The binder, an antibody Fv, covers a largely helical patch on the ATP-cone domain of the transcriptional repressor NrdR from Dictyoglomus turgidum. Its heavy chain lies against mostly hydrophobic side chains, while its light chain meets a positively charged loop.

Target sequence: IMVIKKDGRREPFDRNKLLAGLQRAVVKRNIDNEKLEAIIDEIITNIRKQGVSEITSKEIGKMVLEKLKDLDAVAYVRFASVYQEFSSLEE

Starting design: VH: QVQLVQSGAEVKKPGASVKVSCKASGYTFTNHIIHWVRQAPGQGLEWVGWIFPFGGVTFYAQKFRGRVTMTRDTSISTAYMELSRLRSDDTAVYYCARELLIGGDPLDALDPWGRGTLVTVSS VL: QAVLTQPPSVSGAPGQRVTISCTGSSSNIGGGNGVHWYQQLPGTAPKLLIYENNKRPSGVPDRFSGSKSGTSASLAITGLQAEDEADYYCQSYDDSSDSLVFGGGTQLTVL

Modelled complex:
Amino acid sequence: IMVIKKDGRREPFDRNKLLAGLQRAVVKRNIDNEKLEAIIDEIITNIRKQGVSEITSKEIGKMVLEKLKDLDAVAYVRFASVYQEFSSLEE
Amino acid sequence: QVQLVQSGAEVKKPGASVKVSCKASGYTFTNHIIHWVRQAPGQGLEWVGWIFPFGGVTFYAQKFRGRVTMTRDTSISTAYMELSRLRSDDTAVYYCARELLIGGDPLDALDPWGRGTLVTVSS
Amino acid sequence: QAVLTQPPSVSGAPGQRVTISCTGSSSNIGGGNGVHWYQQLPGTAPKLLIYENNKRPSGVPDRFSGSKSGTSASLAITGLQAEDEADYYCQSYDDSSDSLVFGGGTQLTVL
Repeated sequence: IMVIKKDGRREPFDRNKLLAGLQRAVVKRNIDNEKLEAIIDEIITNIRKQGVSEITSKEIGKMVLEKLKDLDAVAYVRFASVYQEFSSLEE
Repeated sequence: QVQLVQSGAEVKKPGASVKVSCKASGYTFTNHIIHWVRQAPGQGLEWVGWIFPFGGVTFYAQKFRGRVTMTRDTSISTAYMELSRLRSDDTAVYYCARELLIGGDPLDALDPWGRGTLVTVSS
Repeated sequence: QAVLTQPPSVSGAPGQRVTISCTGSSSNIGGGNGVHWYQQLPGTAPKLLIYENNKRPSGVPDRFSGSKSGTSASLAITGLQAEDEADYYCQSYDDSSDSLVFGGGTQLTVL
């Protein structure tokens, strides 16, 4: 699966890059790494179910925010703040 | 110039609800958390909660959970706070305030503040 | 209930230096969370005076300064002026309650 970045570059999906972003969002939160890895696995599964060969970093970020919205409001805001800056700050 | 313009004063009876508005201008409304802070007459500042207009995510102080609802309308850059089952000790000036954001992290500092909305609850 | 402790009042003569203390705990100031200060002139909304312990927003004179050590913070005002007469509040984030927490406020009187 190829990720289309905001500047139009294509790169392979990088699980570790996404995990690092989630880890930064949950600093001082009571959320286990196992939970973060489960979130990433669900996102990968959902992308594969779409049957697409490419996906935008914006759409991946939206999928992460949907998982965080019900999990931890502070983590949601932390992830969204960085995500909005990189993704042209669209709602 | 960043501004938060609040709705006018309200007088309510115990048991009623009040909905206060806070219209933002001069910045990207969805980028910043909006906090609500109240101040009873002659008293200090008391945090009520926040809303993040991107996605409408909220977090409320424990004291107000079950009685407060924060919403927003991104099409008019406006945040709302509704407080239900009002009591006389809910009489206060209710402020909205914007959270600063530096380096991708919430800063938890508030700038600017609205002028406040006086809510008077009288029996 | 104020989570952060401030003296209820301080006073000073024009031109003097005054300090206002703000004492918290390991779950807020002592947990590495920043301390912010607000000035509230009579009949007005609070105004951000100091953020992130010691940074001044544009338009705030350099005679206002802040510091943080351990679980406590301090606001210093030098060259005290009559217009500095106001209430001052410290604020931080409390990790245990996921809440913003304020001091009880300090009334500054210029003699």

Residues are numbered sequentially along each chain. All structures and outcomes here are computed predictions, judged at the interface, rather than measurements.

Initially, heavy-chain Ile33, Trp50, Phe52 and Val57 gather around the target's Ala73, Tyr76 and Val77, and light-chain Asp95 and Asp98 pair with the target's Lys28 and Arg29. Each candidate is compared with its parent, the best design so far.

Q: Does heavy-chain G55A affect how the binder binds the target?

A: It seems to: predicted binding weakens sharply. In the parent, this CDR-H2 glycine hydrogen-bonds through its backbone to the target's Lys69. With alanine, the complex cannot be modelled reliably. The loop may lack room for a side chain, or need a backbone shape that favors glycine.

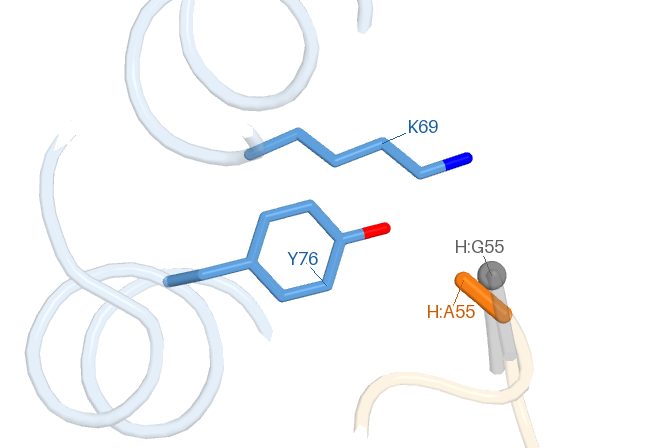
Heavy-chain G55A, with the old residue gray, the new one orange, and the target's Lys69 and Tyr76 blue. In every panel, a dashed line is a polar contact in that particular model; the text counts only contacts that most of the models share.

Q: Would heavy-chain F54A make the binder better?

A: Probably not; it looks worse. This CDR-H2 ring rests against the target's Leu65, Tyr76 and Glu91. Alanine leaves the binder's placement uncertain, plausibly because a methyl group covers much less surface.

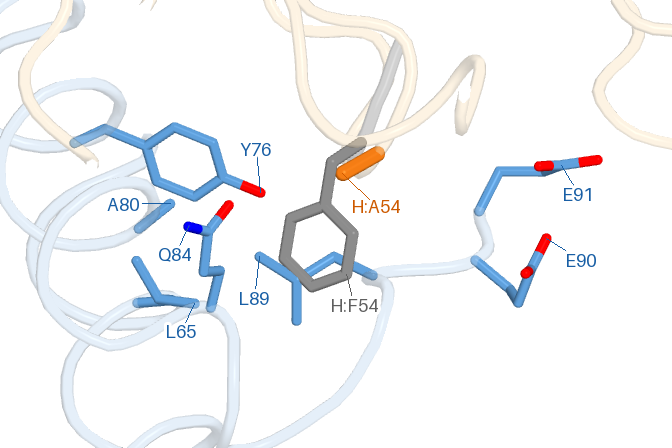
Heavy-chain F54A, with target residues including Leu65, Tyr76 and Glu91.

Q: Is heavy-chain G55D something I'd regret ordering?

A: Probably; predicted binding gets far worse. The parent's backbone bond to the target's Lys69 gives way to an unreliable model. Aspartate could in principle pair with that lysine, so glycine's size or flexibility appears to matter more than charge.

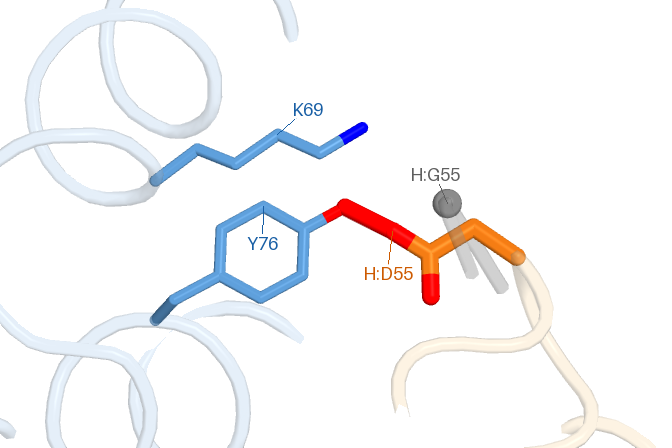
Heavy-chain G55D beside the target's Lys69 and Tyr76.

Q: Does light-chain D98S affect binding?

A: It seems to: modelled binding is much weaker. Asp98 in CDR-L3 forms a salt bridge with the target's Arg29, and with serine no dependable arrangement emerges. A short, neutral side chain probably cannot replace that charge pairing.

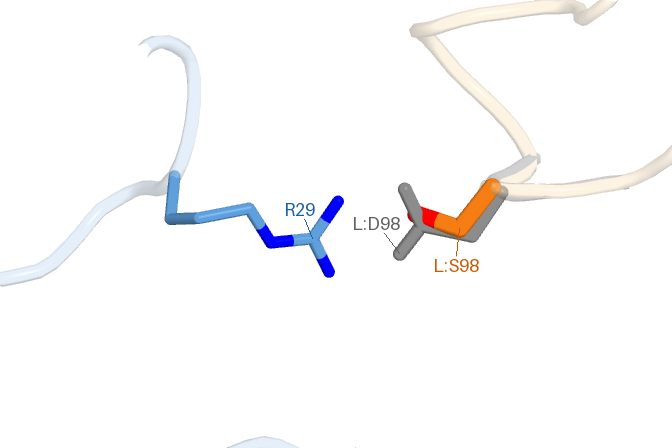
Light-chain D98S laid onto the parent's pose, with the target's Arg29.

Q: Would light-chain L100V make the binder better?

A: Probably, yes, and this candidate becomes the parent. Neither residue at this CDR-L3 position touches the target consistently. Elsewhere, heavy-chain Phe54 gains contact with the target's Tyr83, and heavy-chain Asp105 forms a salt bridge with the target's Arg78. The smaller valine may act indirectly, letting nearby loops settle differently.

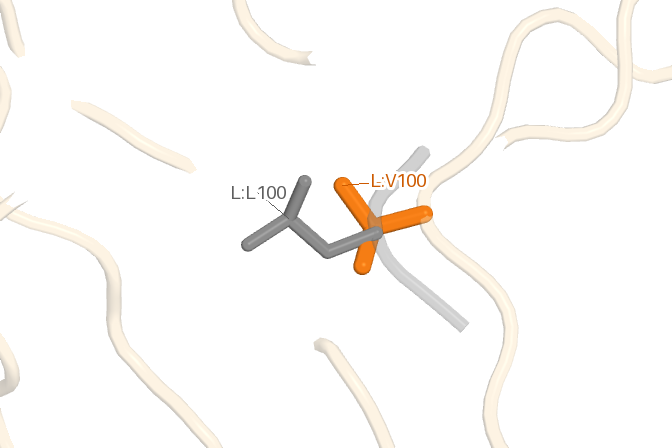
Light-chain L100V, with no target residue near enough to draw.

Q: Would I regret ordering heavy-chain F54M?

A: Probably; predicted binding gets worse. Phenylalanine sits against the target's Leu65, Ala80 and Tyr83, whereas methionine only grazes Leu65, Tyr76, Ala80 and Gln84. The heavy-chain Asp105 salt bridge also disappears. Methionine is hydrophobic too, which suggests that the ring's flat, rigid shape matters.

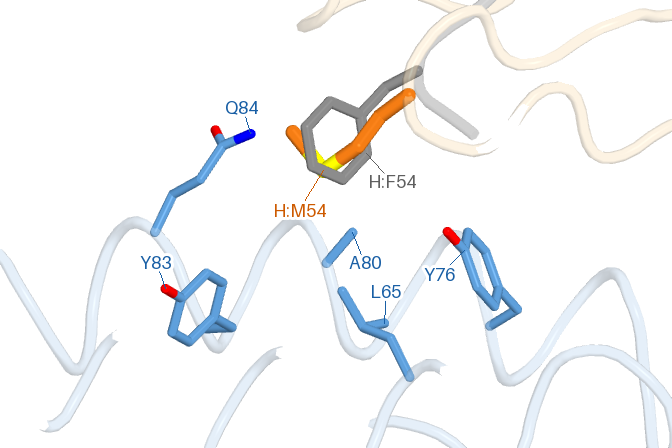
Heavy-chain F54M among the target's Leu65, Tyr76, Ala80, Tyr83 and Gln84.

Q: Does heavy-chain N31S + W50F change binding?

A: It doesn't appear to in the prediction, so the parent stays. Serine at position 31 in CDR-H1 brushes the target's Gln84, as asparagine does. In CDR-H2, Phe50 keeps tryptophan's contact with the target's Val77 but loses Ala73. Heavy-chain Phe59 gains the target's Val74, perhaps compensating.

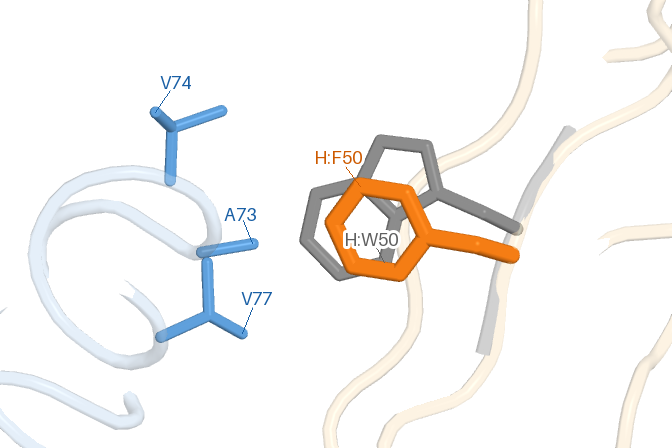
Heavy-chain W50F with the target's Ala73, Val74 and Val77.

Q: Would heavy-chain W50Y make the binder better?

A: Probably not; it looks far worse. Tryptophan covers the target's Ala73 and Val77, while the tyrosine candidate cannot be placed with confidence. Since phenylalanine is tolerated alongside N31S, the likely problem is tyrosine's hydroxyl, which is costly to bury against nonpolar side chains.

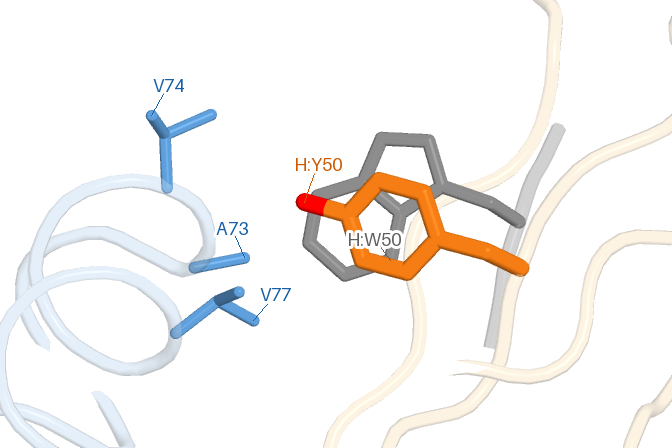
Heavy-chain W50Y with the target's Ala73, Val74 and Val77.

Q: Is heavy-chain N31F + I33V something I'd regret ordering?

A: Not really; predicted binding is about the same, and the parent stays. In CDR-H1, Phe31 turns a glancing contact with the target's Gln84 into a closer one, and Val33 still meets the target's Val77. Heavy-chain Thr30 gains a backbone hydrogen bond to Gln84, but heavy-chain Phe54 loses the target's Ala80 and the Asp105 salt bridge goes. Gains and losses may cancel.

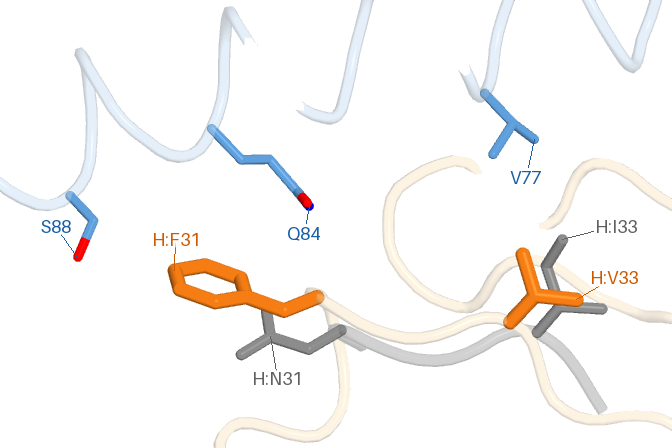
Heavy-chain N31F + I33V with the target's Val77, Gln84 and Ser88.

Q: Does heavy-chain G103R + L107I affect binding?

A: It seems to: predicted binding improves, and both CDR-H3 substitutions carry forward. Gly103 skims the target's Val77 and Ser81, but Arg103 makes no lasting contact, nor does either residue at 107. Elsewhere, the backbone of heavy-chain Thr30 gains a hydrogen bond to the target's Gln84. The substituted residues' contacts don't explain the gain, and neither can be credited alone.

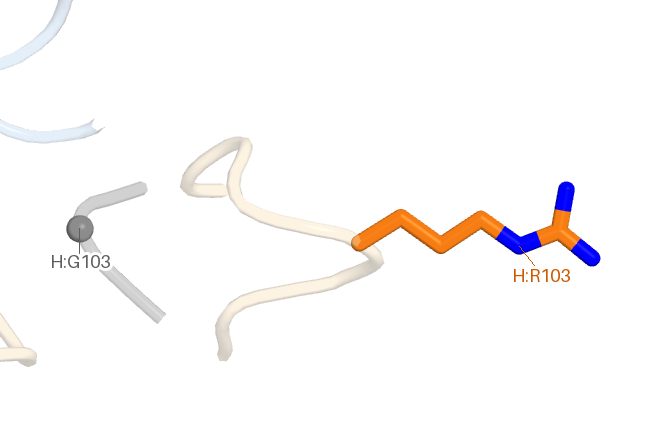
Heavy-chain G103R, with the old binder laid onto the new pose and no target residue close enough to draw.

Q: Would heavy-chain G55V + P106K make the binder better?

A: Probably not; it looks far worse. In the parent, Gly55 bonds to the target's Lys69, and Pro106 in CDR-H3 lightly touches the target's Val77. The candidate yields no trustworthy placement. Earlier results at position 55 make valine the suspect, though the effect of Lys106 isn't isolated.

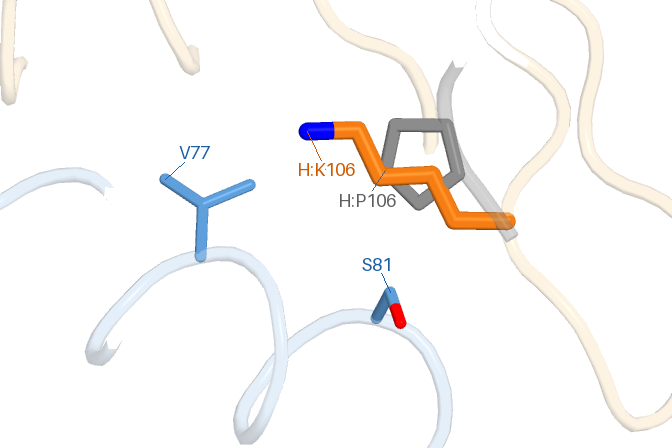
Heavy-chain P106K near the target's Val77 and Ser81.

Q: Would I regret ordering heavy-chain F54S + G55V?

A: Probably; expected binding falls steeply. The parent's Phe54 lies against the target's Ala80, Tyr83 and Gln84, and its Gly55 bonds to the target's Lys69. With both replaced, the modelled complex is too uncertain to interpret. Both positions have already proved sensitive, so either substitution could contribute.

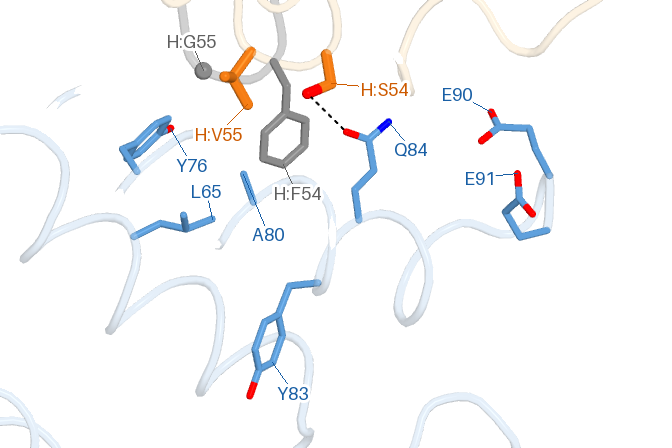
Heavy-chain F54S + G55V, with target residues including Tyr76, Ala80, Tyr83 and Gln84.

Q: Does heavy-chain P106Y change binding?

A: It doesn't appear to; predicted binding holds level, and the parent stays. Where proline only grazes the target's Val77, tyrosine presses against Val77 and Ser81 and hydrogen-bonds to Gln84. The extra contacts bring no evident benefit, perhaps because losing proline's rigidity offsets them.

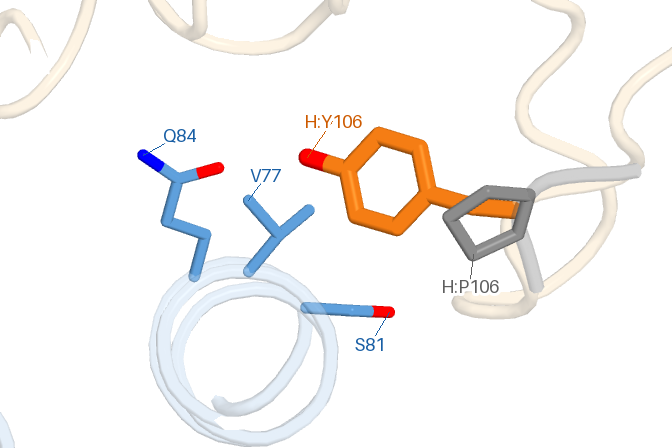
Heavy-chain P106Y with the target's Val77, Ser81 and Gln84.

Q: Would heavy-chain F54S alone make the binder better?

A: Probably not; it looks worse. The ring's contacts with the target's Ala80, Tyr83 and Gln84 give way to faint ones with Tyr76, Leu89 and Glu90, and heavy-chain Thr30 loses its bond to Gln84. Serine is presumably too small and polar for this surface. The drop is milder than with G55V added, again pointing to the glycine's importance.

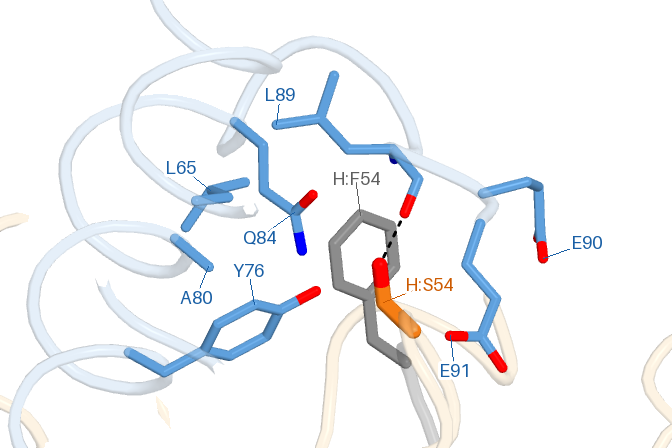
Heavy-chain F54S, with target residues including Tyr76, Ala80, Gln84, Leu89 and Glu90.

Q: Is heavy-chain N31R something I'd regret ordering?

A: No, it improves predicted binding and carries forward. Asparagine scarcely reaches the target's Gln84, whereas arginine lies against it and hydrogen-bonds to its backbone. Heavy-chain Phe54 also gains a backbone hydrogen bond to the target's Tyr76. Arginine's advantage may be that it combines reach with hydrogen-bond donors. Serine and phenylalanine, tried only in pairs, each offer just one of these.

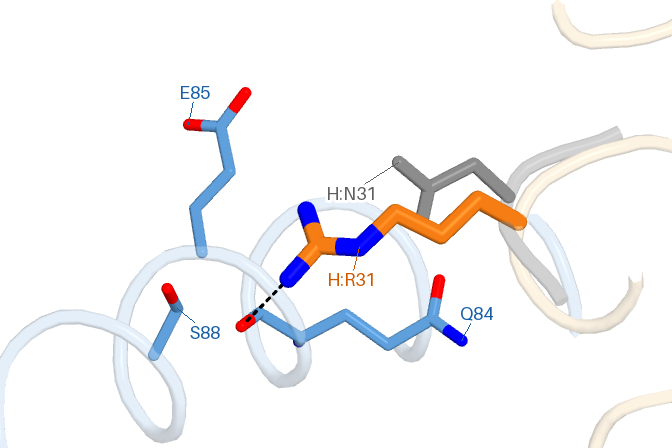
Heavy-chain N31R with the target's Gln84, Glu85 and Ser88.

Q: Does heavy-chain T58N + F59W affect binding?

A: It seems to: predicted binding weakens, so the parent stays. In CDR-H2, position 58 brushes the target's Ala73 either way, but Trp59 loses phenylalanine's hold on that residue. The backbone bond from heavy-chain Phe54 to the target's Tyr76 also goes, although light-chain Asn33 gains a hydrogen bond to the target's Lys28. Tryptophan may be too bulky here, but neither substitution is tested alone.

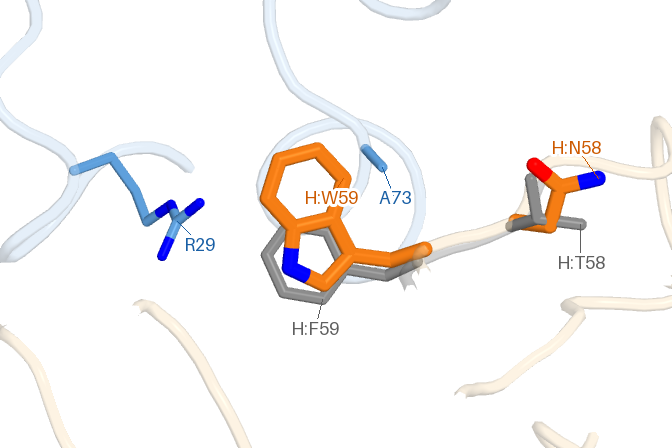
Heavy-chain T58N + F59W with the target's Arg29 and Ala73.

The best design overall carries light-chain L100V and heavy-chain N31R + G103R + L107I. It is predicted to bind far better than the starting design, with a confidently modelled interface.

Final design: VH: QVQLVQSGAEVKKPGASVKVSCKASGYTFTRHIIHWVRQAPGQGLEWVGWIFPFGGVTFYAQKFRGRVTMTRDTSISTAYMELSRLRSDDTAVYYCARELLIRGDPIDALDPWGRGTLVTVSS VL: QAVLTQPPSVSGAPGQRVTISCTGSSSNIGGGNGVHWYQQLPGTAPKLLIYENNKRPSGVPDRFSGSKSGTSASLAITGLQAEDEADYYCQSYDDSSDSVVFGGGTQLTVL

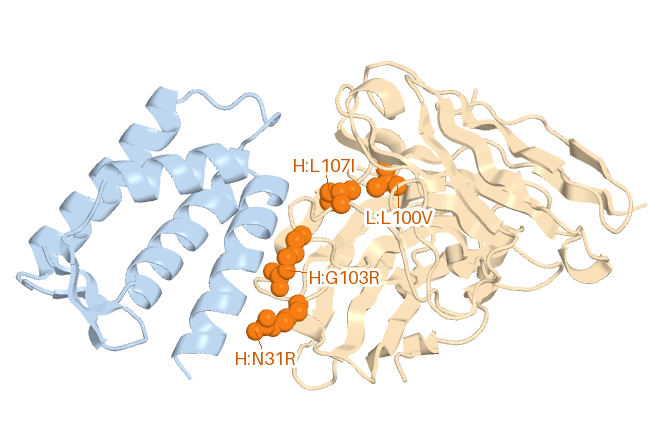
The whole final complex, with the target pale blue, the binder pale orange, and side chains that differ from the start as orange spheres.

The predictions favor a hydrophobic heavy-chain core, with Ile33, Trp50, Phe52, Val57 and Phe59 covering the target's Ala73, Tyr76, Val77 and Ala80. Beside it, they favor a phenylalanine ring at heavy-chain 54 and glycine at 55. At the edges, they favor a long hydrogen-bond donor at heavy-chain 31 for the target's Gln84, and acidic side chains at light-chain 95 and 98 for the target's Lys28 and Arg29, though of those two only 98 is tested. Light-chain Val100 and the heavy-chain pair Arg103 and Ile107 appear to help indirectly.

The predictions argue against adding a side chain at heavy-chain 55, removing the ring at 54, placing tyrosine at 50, combining T58N + F59W, or losing the charge at light-chain 98. Extra contact alone, as with heavy-chain Tyr106, does not ensure better predicted binding.